Mutations at the interface of a nanobody with a bacterial zinc ribbon protein

Target, a putative zinc ribbon domain-containing protein: MERVYKNCQSCGMPMKRDDHGGGTNADGSRNVMYCSHCYQDGRFTVRNITVEDMKVQVRGKLKAVGFPGFVASFFTRNLHKLERWKIHTMAVE

Starting binder, a 123-residue nanobody: EVQLLESGGGEVQPGGSLRLSCAASGFTISDEILSWYRQAPGKQREWVSTISREGTTFYAESVKGRFTISRDNAKNTLYLQMSSLRAEDTAVYYCAKIQRRPRGGIFTLEAYWGQGTLVTVKP

In silico complex, binder last:
Amino acid sequence: MERVYKNCQSCGMPMKRDDHGGGTNADGSRNVMYCSHCYQDGRFTVRNITVEDMKVQVRGKLKAVGFPGFVASFFTRNLHKLERWKIHTMAVE
Amino acid sequence: EVQLLESGGGEVQPGGSLRLSCAASGFTISDEILSWYRQAPGKQREWVSTISREGTTFYAESVKGRFTISRDNAKNTLYLQMSSLRAEDTAVYYCAKIQRRPRGGIFTLEAYWGQGTLVTVKP
């Protein structure tokens, strides 16, 4: 079966909350693995960052809405398990 | 179309209990990260409790052991059971959901708030 991703495999955002229903591949078709903020025209919009850099950004946004640090850490604890970050040591961007 | 309506506030003596309700419409509460915040007179709004989509609960240290967040998905309603109330718990209580800002082109979050319900714990 084709794998269905509920969350963006780059940032962890729920795919159903993406206004565009996913990112875009190089041919213009909809990407269902990554959200529209993370992936456009077959490329990540923010490149050359580590998963730890992404965790910091997501935590910052959660803290901006009032969450304490330990809650923000909980919601980002498994970010490294997302598909984008599993291959970062072997992938060419 | 998204609405959050808090109720259940009132006056209570120290040590008393209240249950706050937050009726949601325009979305399904089990799909969202839901929270309670409160604002005492003259103070900034502070985080109280959060329930994740999976049902994991978190509490501010000042309320841990005394407050319980829960939800009833069939009624699309979030609850805050408050017990052992103290004078410092006096505040307007707000339920909130965390959402993407409608006009942010880049990942940006905001909290969508209800109108609030007043809890007064008499001295």
């Amino acid at each position: 079966m084709e794998r269905v991703y509920k969350n963006c495999q780059s940032c962890g955002m729920p795919m159903k909350r993406d206004d565009h229903g996913g990112g875009t591949n190089a041919d213009g078709s909809r990407n269902v693995m990554y959200c529209s903020h993370c992936y456009q025209d077959g490329r990540f919009t923010v490149r050359n960052i580590t998963v730890e850099d992404m965790k910091v950004q997501v935590r910052g946004k959660l803290k901006a809405v009032g969450f304490p640090g330990f809650v923000a850490s909980f919601f980002t604890r498994n970010l490294h398990k997302l598909e984008r970050w599993k291959i970062h040591t072997m992938a060419v961007e | 179309e998204v609405q959050l309506l808090e109720s259940g506030g009132g006056e209570v003596q120290p040590g008393g209990s209240l249950r706050l309700s937050c009726a949601a419409s325009g979305f399904t509460i089990s799909d969202e990260i839901l929270s309670w915040y409160r604002q005492a007179p003259g103070k900034q709004r502070e985080w109280v409790s959060t329930i994740s989509r999976e049902g994991t609960t978190f509490y501010a240290e000042s309320v841990k052991g005394r407050f319980t967040i829960s939800r009833d998905n069939a009624k699309n309603t979030l609850y805050l059971q408050m017990s052992s109330l103290r004078a410092e718990d006096t505040a307007v209580y707000y339920c909130a959901k965390i959402q993407r800002r409608p006009r942010g082109g880049i990942f940006t979050l905001e909290a969508y708030w209800g109108q609030g319900t007043l809890v007064t714990v008499k001295p």

The site comprised a largely hydrophobic, mostly helical region (target V58 to F75) and more polar loops (around target M13, R17 to D19 and H37). Binder framework residues Y37 and W47, with CDR2, covered target V65 to F75, while CDR3 reached from the helical region to the loops. Numbering is sequential along each chain, with no antibody scheme, and residues are the binder's unless labelled as the target's. All structures and effects on binding were computed, and are plausible estimates rather than measurements. Each mutant was made from, and compared with, the best design so far, called the template.

Binding after R100->M + I106->P was predicted to be on par with that of the starting template. In CDR3, M100 gave up the arginine's salt bridge to target D18, stayed against target M13 and added target P14, while position 106 remained peripheral. New nonpolar contact may have offset the lost charge pair. Neither mutation was kept.

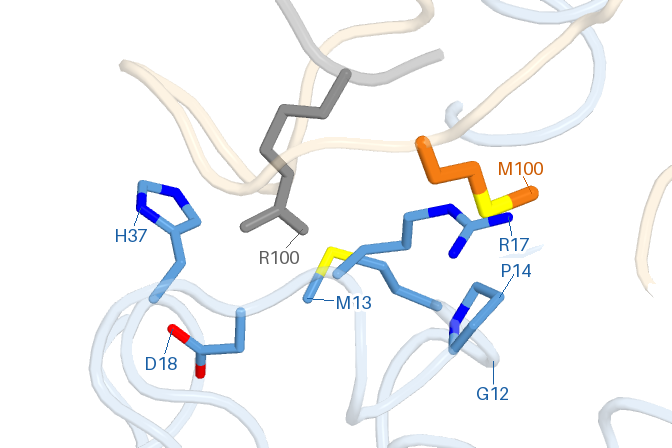
R100->M near target M13, P14 and D18, with the old side chain gray, the new one orange and target residues blue. Throughout, dashed lines are the polar contacts of just the one model drawn; the discussion ignores those that don't recur across predictions.

T50->Y + T108->Y left the modelled binder about as sticky toward the target as before. Y50 in CDR2 lay against target F75, as threonine had, and Y108 lost a marginal contact with target K61. Neither ring found a new partner, and the template stood.

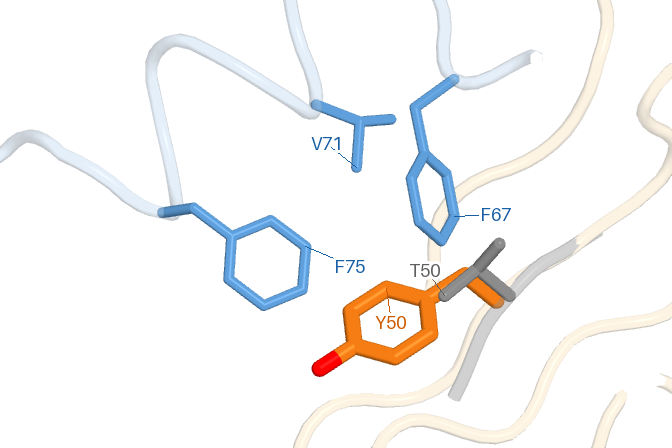
T50->Y with target F67, V71 and F75.

With T50->F + Y59->F + G104->Y + E110->W, the complex was expected to form less readily. Of the original residues, only T50 had made a substantial contact, with target F75. The mutant could not be placed reliably on the target, so contacts could not explain the decline, and it was set aside.

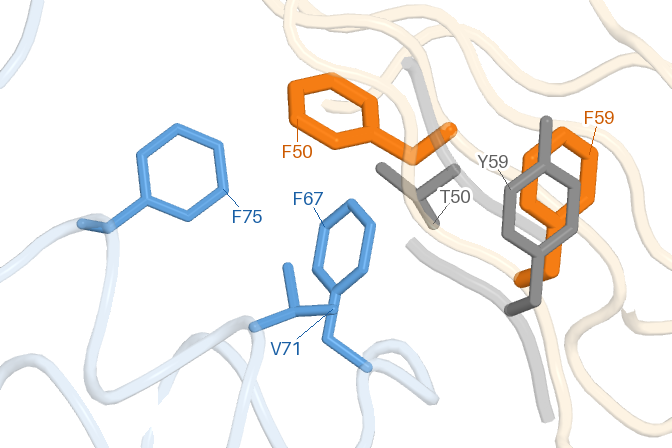
T50->F + Y59->F with target F67, V71 and F75.

Computed binding after I33->F + S52->Y + Y59->R + I106->T was comparable to the template's. The larger F33 in CDR1 reached target L62 as well as F67 and F75, Y52 stayed on target F75, and T106 met target K61. R59 remained marginal, and T50 lost target F75. The added contacts brought no net advantage, and the template was unchanged.

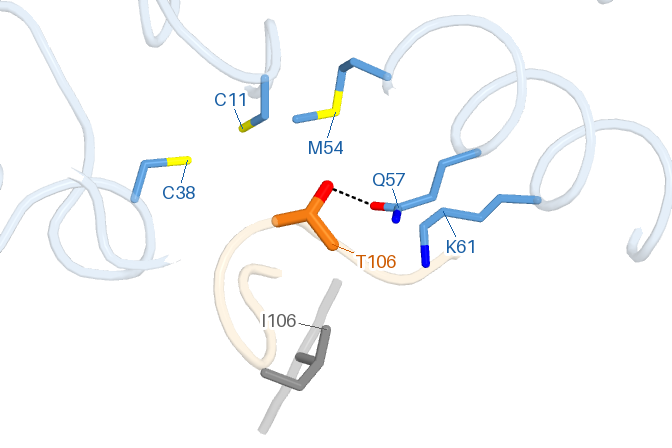
I106->T near target Q57 and K61, with the old binder laid onto the new pose.

R100->M + P102->A + G105->R + L109->V rendered the binder far stickier in the prediction. P102 had only grazed target D19, whereas A102 rested on target M13 and D18 and formed backbone-to-backbone hydrogen bonds with target R17 and D19. Nearby, Q99 gained a hydrogen bond to target R17 and R101 a salt bridge to target D19. M100 again traded target D18 for P14, R105 met target T45 in place of a backbone bond to target H37, and V109 added target V65 to K61 and L62.

Proline lacks an amide hydrogen and restricts the backbone, so its removal plausibly let CDR3 pair with the target loop, although no mutation was tested alone. All four were carried forward in the new template.

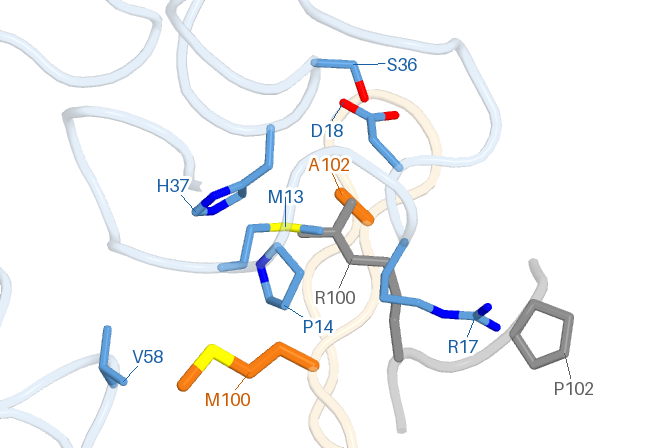
R100->M + P102->A near target M13, P14, R17 and D18, with the old binder laid onto the new pose.

After S52->T + F107->L, the complex was predicted to form about as readily. T52 remained on target F75. L107 still covered target M13 and H37, and held target K61 through a backbone hydrogen bond instead of packing. An aromatic ring thus seemed dispensable at 107, but the template stayed.

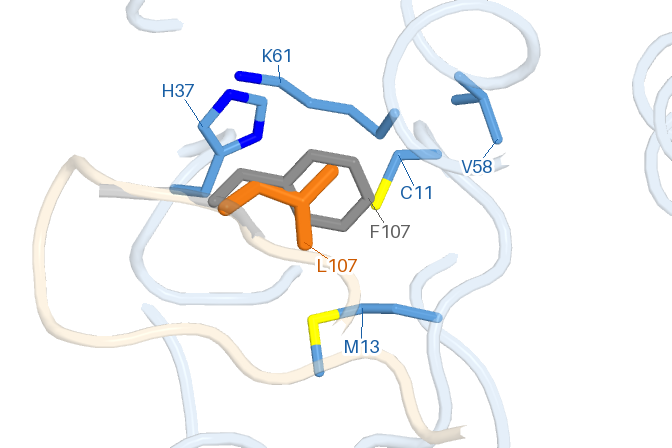
F107->L with target M13, H37 and K61.

Modelled binding after F58->M + Y59->M + I98->L + V109->T roughly matched that of the template, which was retained. M58 exchanged target F70 for F75 within the same hydrophobic patch, and M59 stayed peripheral. L98 spread from target F67 onto V65 and G66, perhaps compensating for T109, which kept only target V65.

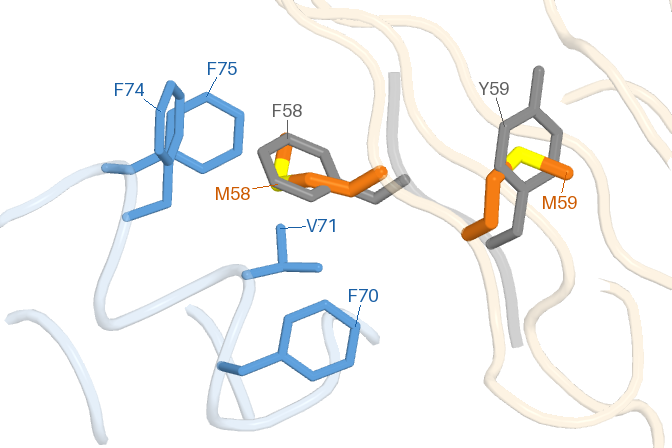
F58->M + Y59->M with target F70, V71, F74 and F75.

T56->A + F58->I + Y59->L + A102->M was predicted to make the binder far less sticky. A56 largely withdrew from target F74, while positions 58 and 59 kept their partners. M102 reached target H37 but lost the backbone bond to target D19, and hydrogen bonds from Q99 to target R17 and from G104 to target S36 also disappeared. The longer side chain may have disturbed the loop pairing. The mutant was dropped.

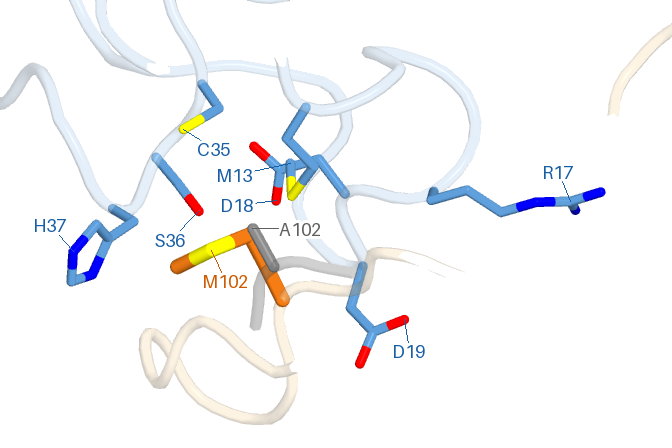
A102->M with target M13, R17, D18, D19 and H37.

With S35->Y + R101->Y + R105->N + E110->L, the complex was expected to form far less readily. Y101 lost the salt bridge to target D19, N105 exchanged target T45 for a backbone bond to target H37, and L110 remained marginal. Y35 pressed on target F67, while Y37 lost its hydrogen bond to the target V65 backbone, which suggested crowding. None of these mutations was kept.

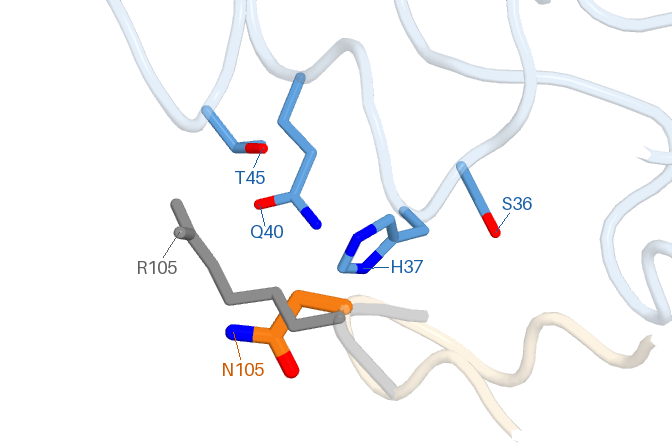
R105->N with target S36, H37, Q40 and T45.

Predicted binding after A102->P + F107->M was far worse than the template's. P102 lost both backbone bonds to target R17 and D19 and lay instead on target C11, H37 and C38. M107 moved from target M13, H37 and K61 to target C11, M54 and V58. CDR3 had apparently shifted, consistent with proline preventing the loop pairing, and the template stood.

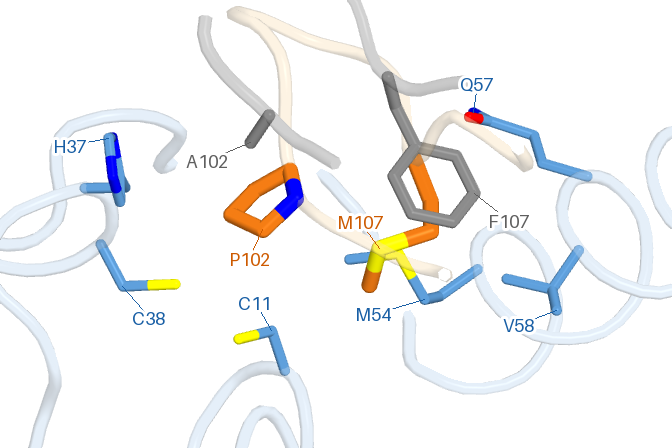
A102->P + F107->M near target C11, H37, M54 and V58, with the old binder laid onto the new pose.

R101->D + V109->F left the modelled binder much less sticky. D101 lost the salt bridge to target D19, F109 reached target V58 instead of V65, and A102 lost both backbone bonds. Repulsion from the acidic target D18 and D19, extra bulk against the helix, or both could have displaced CDR3. The pair was discarded.

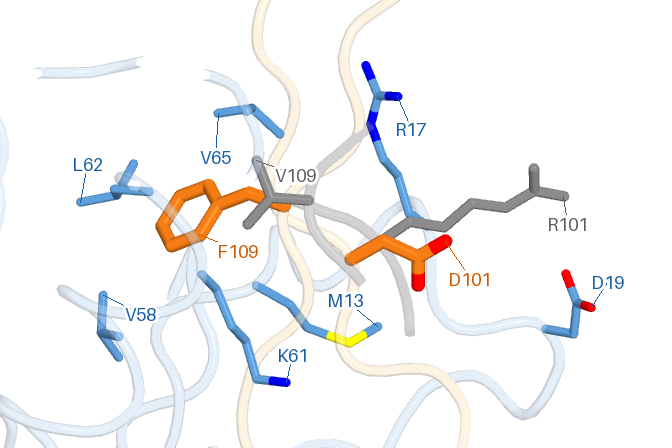
R101->D + V109->F with target R17, D19, V58, K61, L62 and V65.

After S35->D + G104->E + R105->G + F107->Y, the complex was computed to form far less readily. D35 put a carboxylate against the nonpolar target F67, a probably costly place for a charge. Backbone bonding at position 104 moved from target S36 and H37 to target D19, which lost its salt bridge with R101. G105 gave up target T45, whereas Y107 kept its partners and added target C11. The template was unchanged.

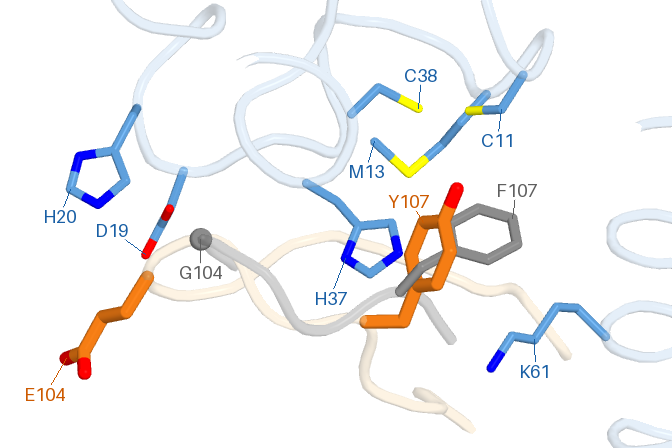
G104->E + F107->Y with target C11, M13, D19, H37 and K61.

Binding after D31->N + R53->K was predicted to be level with the template's. D31 had only brushed target K16, and N31, R53 and K53 had no consistent partner, so little seemed at stake at either position. Neither mutation was adopted.

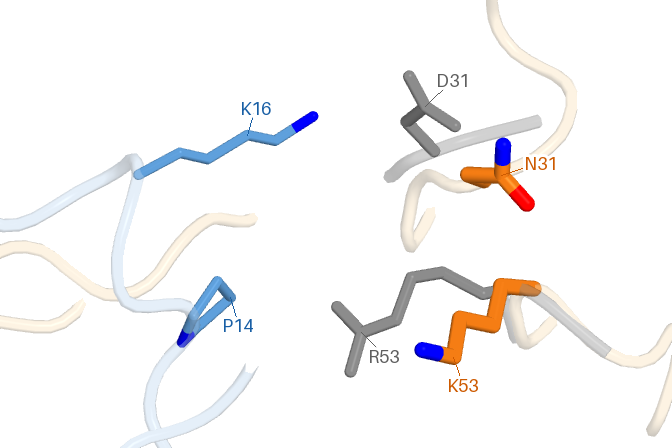
D31->N + R53->K with target P14 and K16.

E32->M + F58->L made the binder neither clearly more nor less sticky in the prediction. Previously unengaged, position 32 now lay against target R17, but Q99 lost its hydrogen bond to that residue, possibly an even trade. L58 covered target F70, V71 and F74, as phenylalanine had. The template stayed.

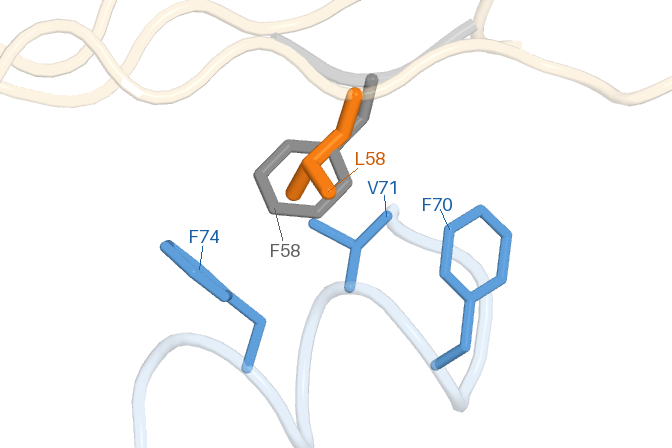
F58->L with target F70, V71 and F74.

With S35->Y + Q99->D + R105->S + F107->H, the complex was expected to form much less readily. D99 gained a salt bridge to target R17, but the more polar H107 lost target M13 and K61, and S105 left target T45. Y35 took over Y37's hydrogen bond to target V65, while W47 lost target F67 and V109 lost target L62. The lost hydrophobic contact may have outweighed the new charge pair, and the mutant was set aside.

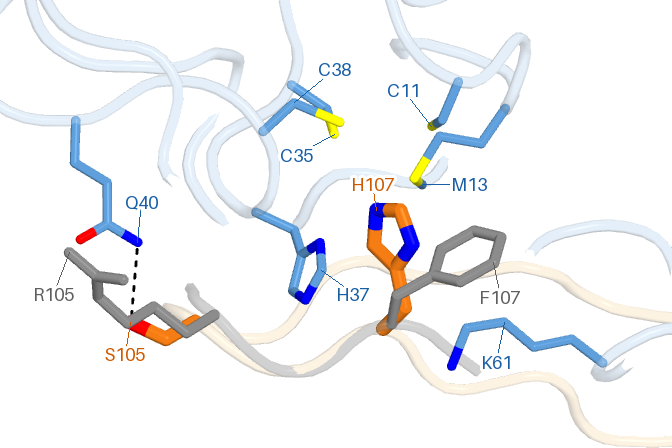
R105->S + F107->H with target C11, M13, C35, H37 and K61.

Predicted binding after F58->L + R101->A was better than the template's. L58 kept target F70, V71 and F74. A101 gave up the salt bridge to target D19 and settled against target R17, whose backbone gained a hydrogen bond from R103. M100 added target L62 and Y37 added target G66, although G104 lost its bonds to target S36 and H37.

Because F58->L had made little difference alongside E32->M, the small residue at 101 may have let the loop fit better, but neither mutation was isolated. Both entered the template.

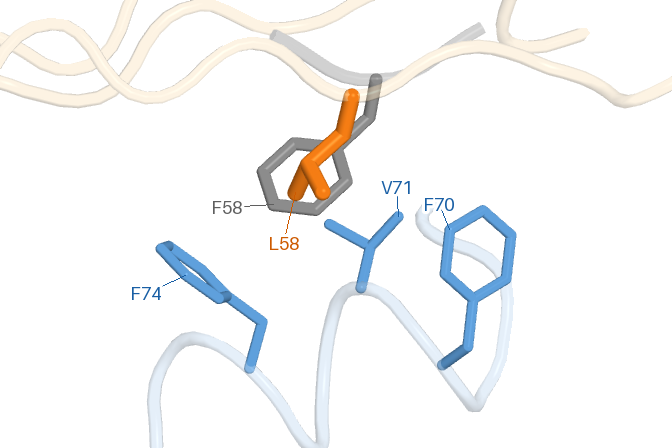
F58->L beside target F70, V71 and F74.

R53->I + M100->R + A102->P + R105->S was predicted to render the binder far less sticky. P102 again lacked the backbone bonds to target R17 and D19, and R103 and G104 lost their bonds to the same stretch. R100 left target L62 while gaining target G12 and P14, S105 lost target S36 and Q40, and I53 found no partner. Disrupted loop pairing was again a likely cause, and the template was retained.

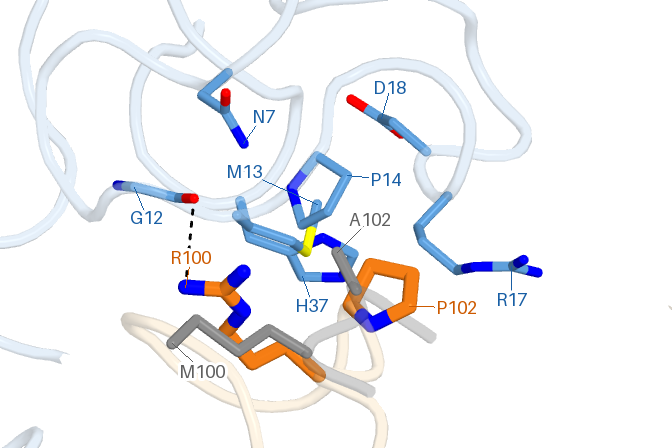
M100->R + A102->P with target G12, M13, P14, R17 and H37.

The best design carried F58->L + R100->M + R101->A + P102->A + G105->R + L109->V. Its interface was confidently modelled, and it was predicted to bind far better than the starting nanobody.

Final sequence: EVQLLESGGGEVQPGGSLRLSCAASGFTISDEILSWYRQAPGKQREWVSTISREGTTLYAESVKGRFTISRDNAKNTLYLQMSSLRAEDTAVYYCAKIQMAARGRIFTVEAYWGQGTLVTVKP

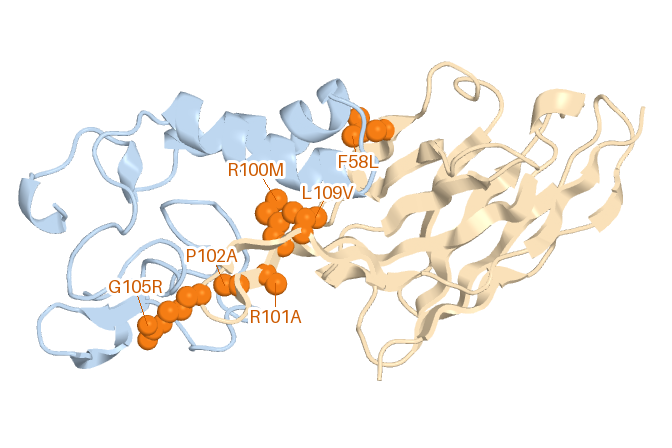
The final complex, with the target pale blue, the binder pale orange and side chains that differ from the start as orange spheres.

Overall, the predictions favored a binder that combined hydrophobic cover of the helical region with backbone pairing along target R17 to D19. The cover came from I33, Y37, W47, I98 and CDR2, where phenylalanine, leucine or methionine served at 58. M100, F107 and V109 extended it over target M13, K61, L62 and V65, with leucine tolerated at 107 and threonine at 109. At the target loops, the favored residues were small alanines at 101 and 102, a hydrogen-bonding glutamine at 99 and arginine at 105. A salt bridge to target D18 or D19 was not required.

The predictions argued most consistently against proline at 102. Methionine at 102, aspartate or tyrosine at 35 or 101, shorter residues at 105, methionine, tyrosine or histidine at 107, and phenylalanine at 109 also accompanied large predicted losses, though always together with other mutations.